The target was a TrmB N-terminal domain-containing transcription regulator from Halococcus: MHPSIHMELPGGCFGPVPDRDQQEDEAGDAALRLAEYEEVIDDSGPDLREMLCLFFGVKGADLEVYLALLDIPYATTLELAERAEKDQSNINKRLSNLRDANLAARQSRKQENGGYEYRYYGRPLTETVQWLNQQVESWSDDIH

The starting design was a 66-residue minibinder: SSKYLRIMLVGARYMLENVKGNEDLKRRLRSIIRKLERHIAAGETSPEVMAEFFEAAIEFIRLERQ

Modelled complex:
């Protein structure tokens, strides 16, 4: 039996887009990283994982867990550990990083035995892309 | 502006050249490439094409794991 979910599905769980002032600082840093990546991509060919890390602002280990969250919404750390082939301690660290980056959220769910467990879900790709599209437009306006 | 689209275009072309045995993904990548070329020429961005690219990239990465 599935317990009742106490909060709404994704779309409303993630915070707003950062302030314009913060976006200016982040846009400058991101534009510099993109310019550096563009310079090397033609010489050695693309590394798709590195490309995704660049766009999403995360590191490779965090990216793998984000990808797993996109596959199995409402996942426990055990389910994620099995999917990613990592131990739960590693998964907890990745989830903490993803939550800090606003790419993952969690909710508590009361189990039938009276305990609680956290279940995690990834920011929907559509929302992530919309946020990135706003950043791209900001980066174009602010780059000199 | 076009820096992100150009990076995505290079990635999409790489994926199309390297995907094996997945004709559905190849069709999606050809469509993505055409859309990216159009948007670059027009100086436009498109959240829809960006989403298509990231979904294709994620699928390609998963196929590499197999």
């Amino acid at each position: 039996m599935h317990p009742s979910i106490h909060m709404e599905l994704p779309g409303g769980c993630f915070g707003p887009v950062p302030d314009r002032d913060q976006q200016e600082d982040e846009a400058g840093d991101a534009a510099l990283r993109l310019a550096e990546y563009e310079e090397v991509i033609d010489d050695s060919g693309p590394d798709l994982r590195e490309m995704l890390c660049l766009f999403f602002g995360v590191k490779g280990a965090d990216l793998e867990v984000y990808l797993a969250l996109l596959d199995i919404p409402y996942a426990t750390t055990l389910e994620l550990a099995e999917r990613a082939e990592k131990d739960q301690s590693n998964i907890n660290k990745r989830l903490s990083n993803l939550r800090d980056a606003n790419l993952a959220a969690r909710q508590s769910r009361k189990q039938e035995n009276g305990g609680y467990e956290y279940r995690y879900y990834g920011r929907p790709l559509t929302e992530t892309v919309q946020w990135l599209n706003q950043q791209v437009e900001s980066w174009s306006d602010d780059i000199h | 502006s076009s820096k992100y689209l150009r990076i995505m275009l290079v990635g999409a072309r790489y994926m199309l050249e390297n995907v094996k045995g997945n004709e559905d993904l190849k069709r999606r990548l050809r469509s993505i490439i055409r859309k990216l070329e159009r948007h670059i020429a027009a100086g436009e961005t498109s959240p829809e094409v960006m989403a298509e690219f990231f979904e294709a990239a994620i699928e390609f990465i998963r196929l590499e794991r197999q």

The site was largely helical and hydrophobic. The binder's helix 1 lay against target L34, Y37, M51 and F55 and the loop carrying I41 and P46. Its helix 3 ran from target N133 and V129 across L52 and L48 to the charged R49 and D71. All structures and binding outcomes here were computed, not measured.

The first design made the swap V10I in helix 1, where valine rested on target I41 and P46. According to the structural model, binding was unaffected. Isoleucine touched the same residues, so its extra methyl apparently added little, and valine stayed.

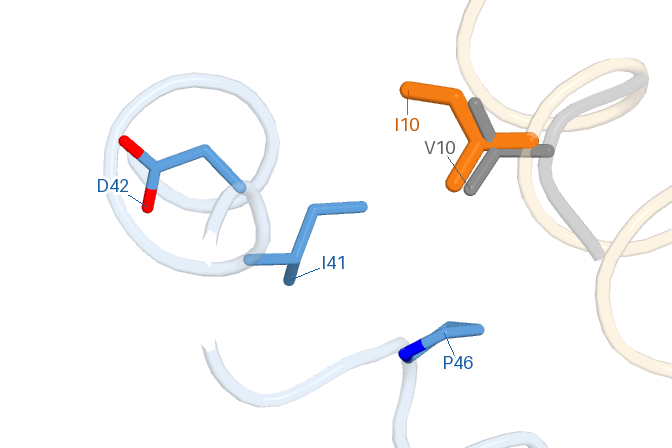
V10I beside target I41, D42 and P46, with the old side chain gray, the new one orange and the target's residues blue. These views use one predicted model apiece and draw its polar contacts as dashes; the description keeps to bonds found in a majority of the models.

M8F replaced a helix 1 methionine that lay against target F55. Its predicted affinity came out behind that of the starting design. The phenylalanine met target M51 instead, and binder Y4 lost target W139. A rigid ring probably could not settle where the flexible methionine had, and the swap was dropped.

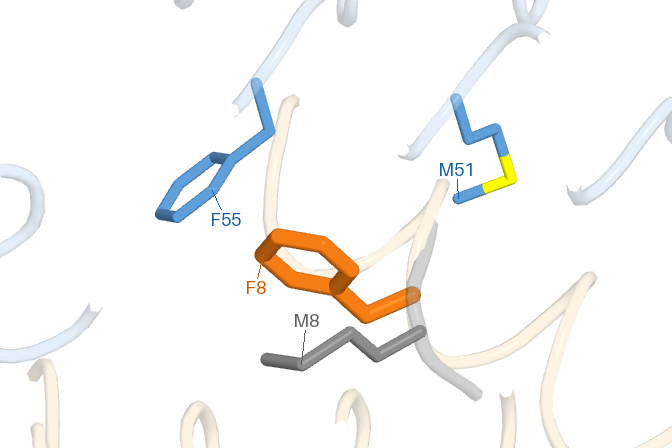
M8F with target M51 and F55.

Next came I7W, P47L and I58F together. In helix 1, I7 sat among target L34, Y37, M51 and F55; in helix 3, P47 touched target N133 and I58 touched target L67. The prediction was a far worse binder, which the model could not place reliably. Tryptophan may have overfilled the space around position 7, but no single swap could be blamed, and none was kept.

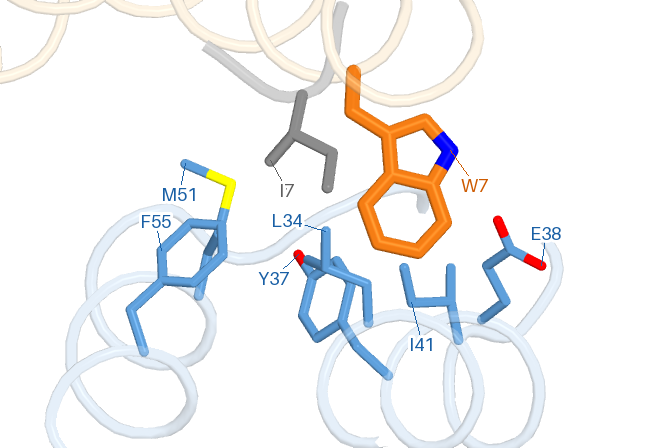
I7W among target L34, Y37, E38, I41, M51 and F55.

Y4M changed a helix 1 tyrosine that contacted target L34, F55, V136 and W139. In the model, this binder performed like the starting design. Methionine held only F55 and V136, suggesting that a ring was not essential here. Tyrosine remained in place.

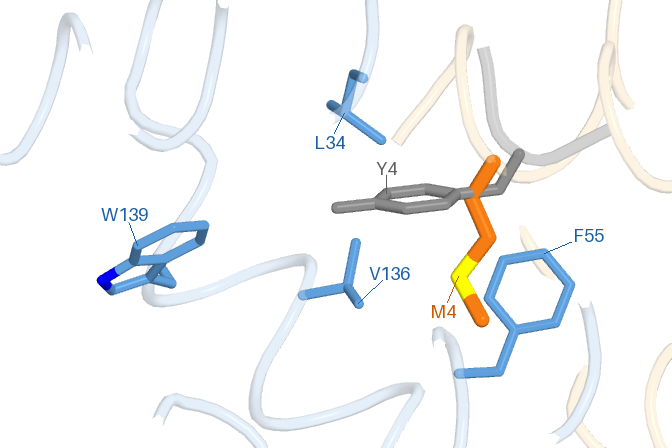
Y4M with target L34, F55, V136 and W139.

Another design combined R6F, F53Y and E64Y. Binder R6 grazed target E38, while in helix 3, F53 lay on target M51 and E64 formed a salt bridge with target R49. According to the model, binding fell sharply, and the design was discarded. No trustworthy pose emerged. Losing the salt bridge or pushing a hydroxyl into hydrophobic surroundings could have been costly, but the effects were inseparable.

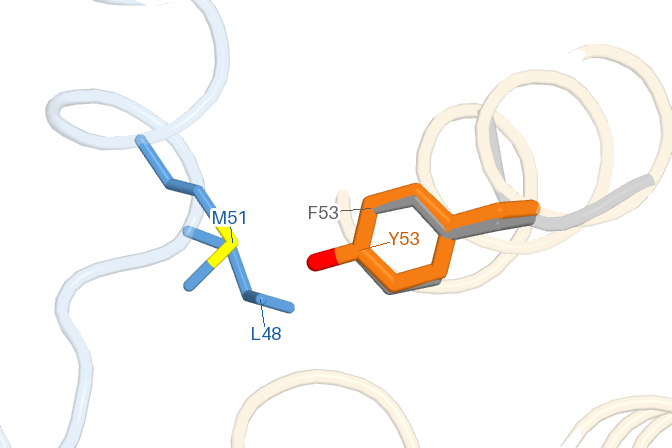
F53Y laid onto the earlier design's pose, with target L48 and M51.

Y14F removed the hydroxyl from a helix 1 tyrosine lying over target P46 and L48. Predicted affinity came out even with the starting design. The ring retained P46 but not L48, so the hydroxyl seemed dispensable, though the swap was not adopted.

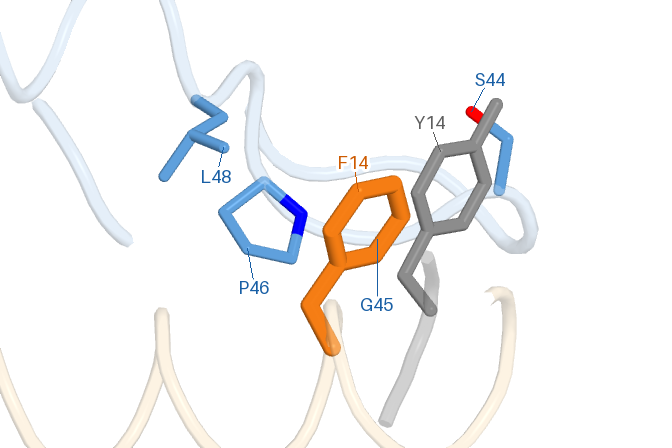
Y14F beside target S44, G45, P46 and L48.

Y4F, V10I and F60Y were then tried together. Y4 touched target L34, F55, V136 and W139, V10 touched target I41 and P46, and F60 in helix 3 touched target L48. The prediction was no change in binding. F4 gave up W139, I10 gave up P46, and Y60 still met L48. These conservative swaps probably preserved enough of the packing, but none was carried forward.

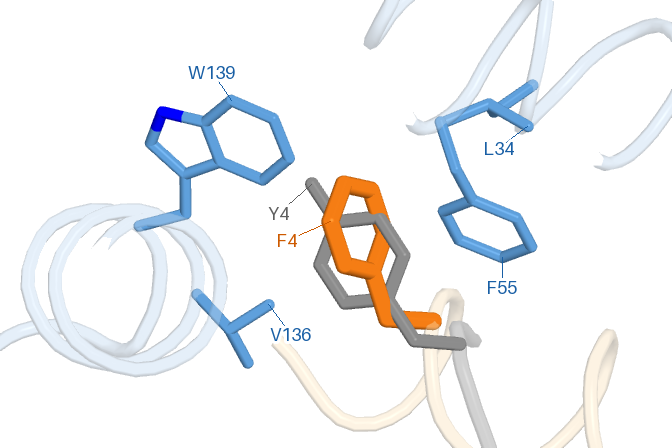
Y4F with target L34, F55, V136 and W139.

T45R altered the loop before helix 3, where threonine hydrogen-bonded to target N133. The modelled binder performed like the starting design. Arginine made a salt bridge with target E137 instead, while binder Y4 slipped off target L34. One polar contact had apparently been traded for another of similar worth, and threonine stayed.

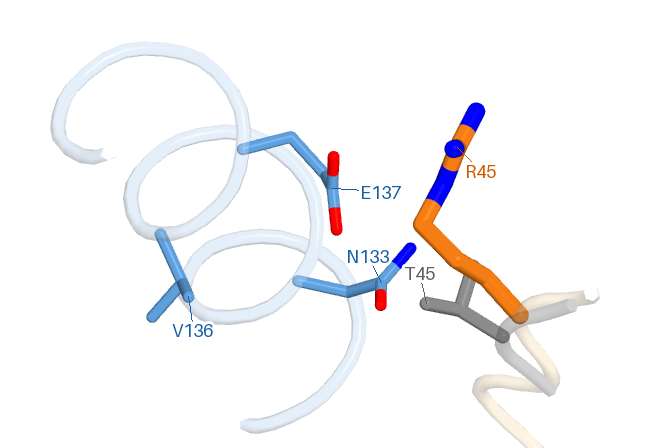
T45R near target N133, V136 and E137.

A51R lengthened a helix 3 residue that only brushed target V129. According to the model, binding increased, and this became the best design so far. Arginine lightly touched target T126 and V129, too little to explain the gain. Its positive charge may have suited this acidic target, though no salt bridge appeared.

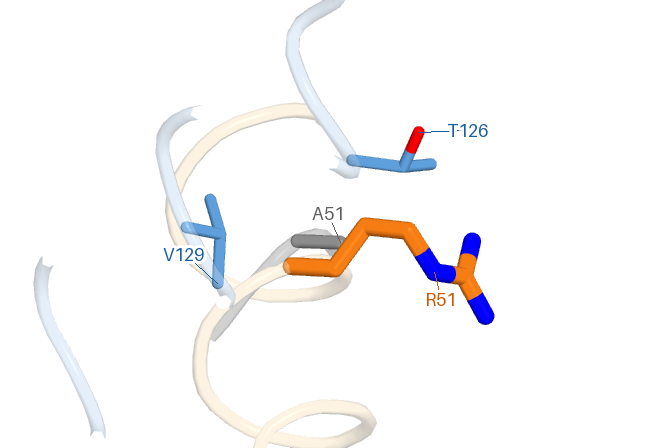
A51R beside target T126 and V129.

On that background, M50D replaced a helix 3 methionine nestled against target V129, L132 and N133. Predicted affinity came out behind the best design so far. Aspartate scarcely reached N133, and binder T45 lost a contact with target E137. A short, charged side chain was probably a poor cover for this hydrophobic patch, so methionine was retained.

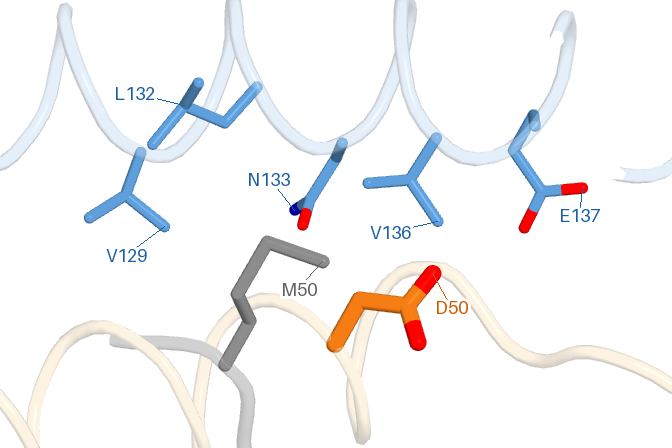
M50D with target V129, L132, N133, V136 and E137.

M15F changed the helix 1 methionine that leaned on target L48. The prediction was a much worse binder, and it was set aside. The model found no dependable arrangement for the complex, leaving no contacts to inspect. Perhaps the ring was too bulky or stiff for the space beside L48.

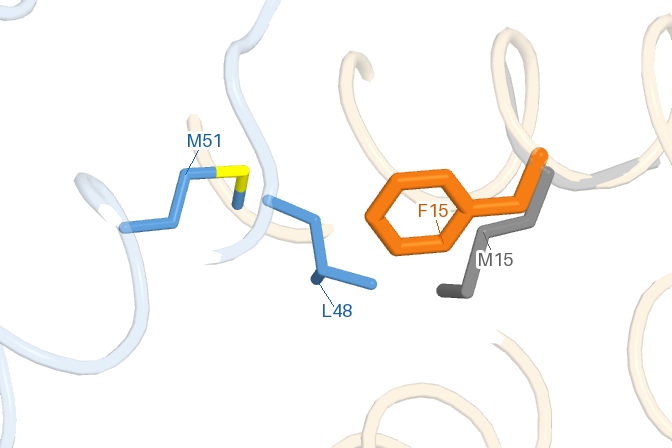
M15F near target L48 and M51.

K3R swapped a helix 1 lysine that touched target A35 and formed a salt bridge with target E38. The variant was predicted to outperform the best design so far, and replaced it. Arginine kept those contacts and added target L34 and a salt bridge to target D141. Binder I7 also gained target I41, while T45 lost target E137. The broad guanidinium group likely bridged the acidic residues better than lysine's amine could.

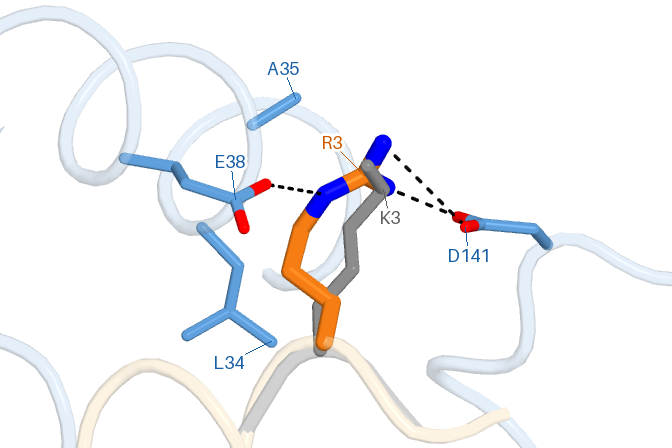
K3R with target L34, A35, E38 and D141.

With R3 and R51 in place, F53W enlarged the ring resting on target M51. According to the model, binding was unaffected. Tryptophan spread across target L48, M51, L52 and F55, but binder I7 lost target I41 and binder R62 lost its hydrogen bond to the target L67 backbone. Gains and losses may have cancelled, and phenylalanine stayed.

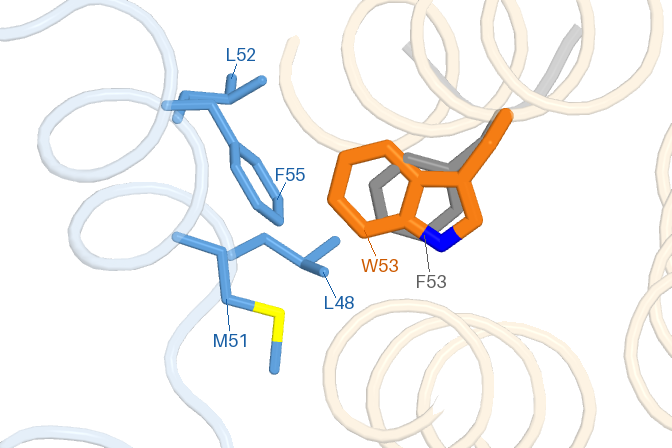
F53W among target L48, M51, L52 and F55.

Y4M, L5F and F54I came next as a set. Y4 now touched target F55 and V136, its neighbor L5 made no lasting contact, and F54 in helix 3 sat among target L52, F55, F56, V129 and L132. Predicted affinity came out ahead of the best design so far, and all three were kept. M4 held the same partners, F5 stayed off the target, and I54 met target L52, F56 and L125. Binder Y14 gained target S44, G45 and L48, while I7 lost target I41 and V10 lost target P46. A smaller residue at 54 may have let the helices reseat, but although Y4M alone had been neutral earlier, the credit could not be assigned.

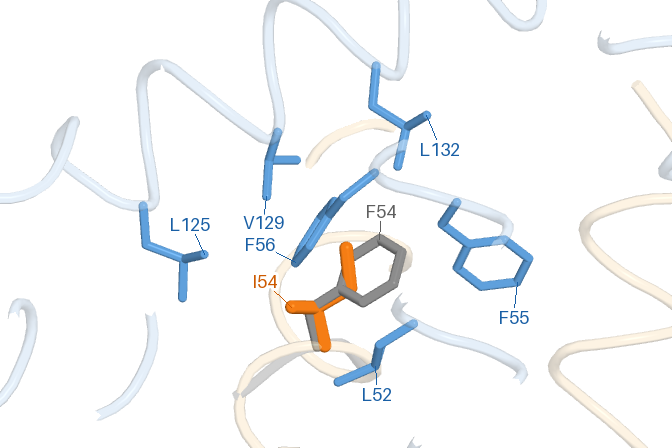
F54I among target L52, F55, F56, L125, V129 and L132.

P47E replaced the proline at the start of helix 3, which touched target N133. The prediction was a better binder, making it the best design so far. Glutamate kept N133 and also reached target Q130. A longer polar side chain plausibly suited these amides, and negative charge is generally favorable at a helix's N-terminus.

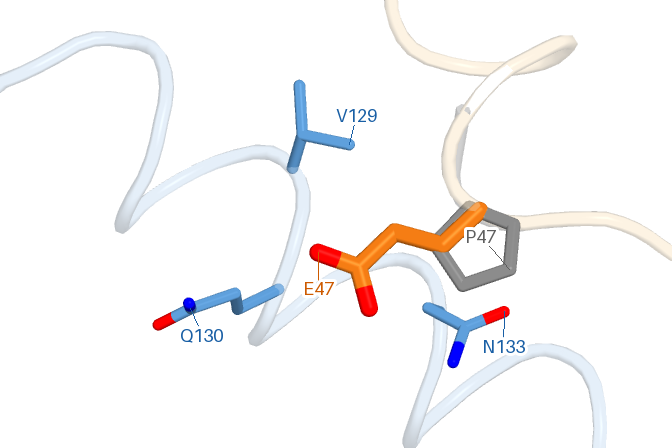
P47E with target V129, Q130 and N133.

Y14A then stripped away the ring covering target G45, P46 and L48. In the model, it performed like the best design so far. Alanine touched only P46, and binder M50 lost target V136. The ring evidently contributed less than its contacts suggested, but tyrosine was retained.

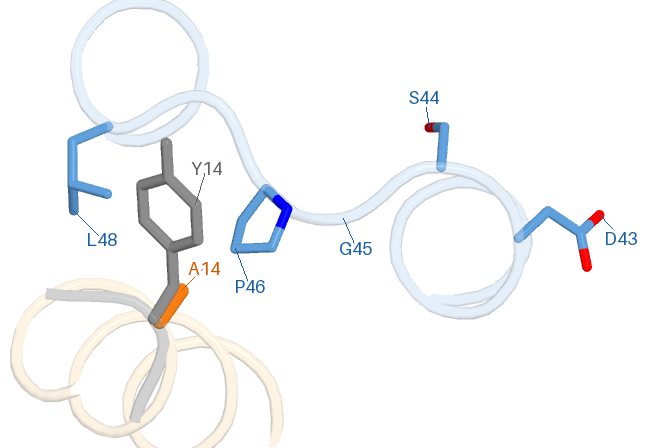
Y14A beside target D43, S44, G45, P46 and L48.

G11I added a branched side chain to helix 1, where glycine just skimmed target P46, L48 and M51. According to the model, binding decreased greatly, and glycine stayed. Isoleucine contacted target I41, P46 and L48, and binder S1 and S2 gained hydrogen bonds, both reaching target D141. However, binder R3 lost its packing against target A35 and E38, and binder M4 left target F55. The added bulk probably levered the helix out of its seat.

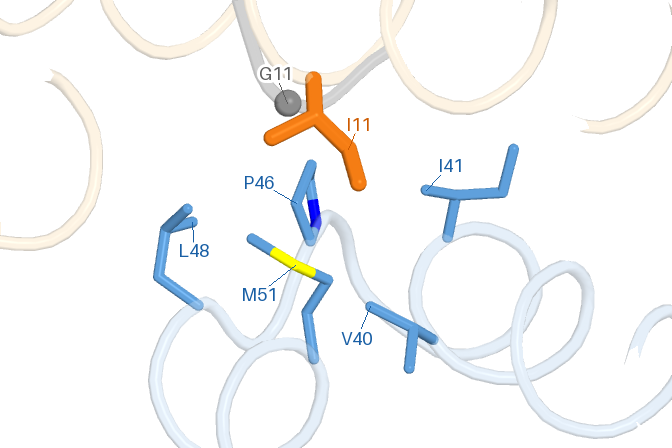
G11I with target V40, I41, P46, L48 and M51.

Y14F was tried again in this newer background, where tyrosine touched target G45, P46 and L48. Predicted affinity came out even with the best design so far. Phenylalanine kept P46 and L48 and was not adopted. Taken with the alanine result, this suggested a tolerant position.

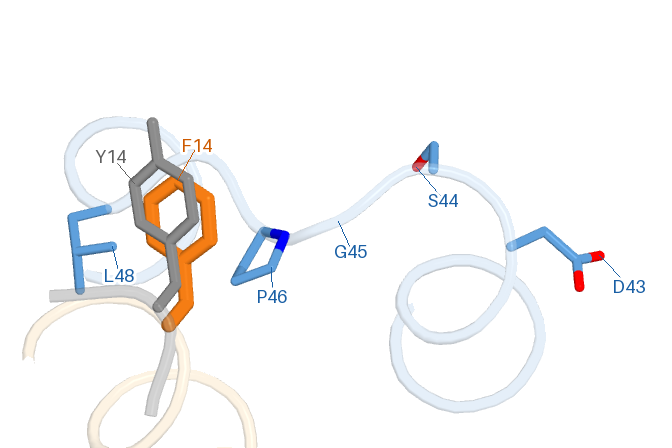
Y14F beside target D43, S44, G45, P46 and L48.

M4F replaced the methionine now lying against target F55, L132, V136 and W139. The prediction was no change in binding, so methionine stayed. The ring added target L34, and binder F53 gained target F55. As with the earlier swaps here, any sizeable, mostly nonpolar side chain seemed to serve.

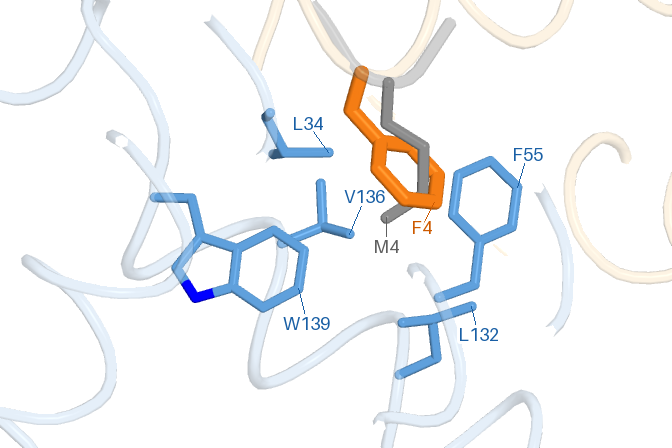
M4F with target L34, F55, L132, V136 and W139.

The best design overall carried K3R, Y4M, L5F, P47E, A51R and F54I, and was predicted to bind far better than the start, with a confidently modelled interface: SSRMFRIMLVGARYMLENVKGNEDLKRRLRSIIRKLERHIAAGETSEEVMREFIEAAIEFIRLERQ

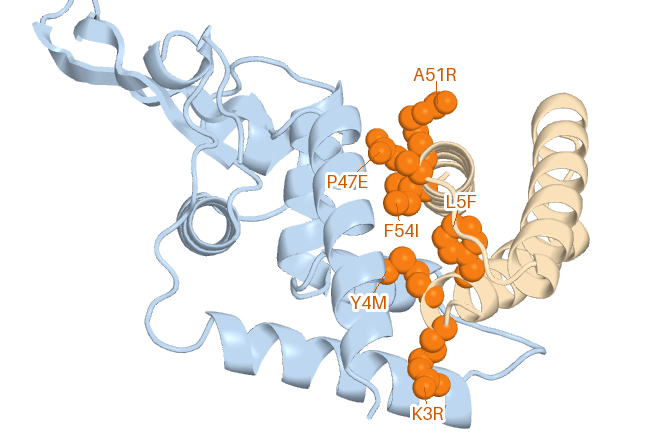
The whole final complex, with the target pale blue, the binder pale orange and the side chains that differ from the start as orange spheres.

The predictions favored a hydrophobic center with side chains of moderate size. Binder M4, I7 and M8 gathered around target F55, M15, F60 and I61 covered target L48, M50 lay on target V129 and L132, and I54 met target F56 and L125. Methionine was preferred to phenylalanine at binder positions 8 and 15 and to aspartate at 50, and glycine was strongly preferred to isoleucine at 11. Positions 4, 10, 14 and 53 accepted the alternatives tried singly without benefit, even when contacts multiplied.

Around that center, the predictions favored long, charged side chains on the binder: arginine at 3 facing target E38, glutamate at 47 beside target Q130 and N133, and arginine at 51 near target V129. The salt bridges from binder R62 to target D71 and from binder E64 to target R49 persisted, though neither was tested alone. The changes to avoid, by these predictions, were bulk at 11, where helix 1 ran close to the target, rigid rings at 8 and 15, and a short, charged residue on the hydrophobic patch at 50.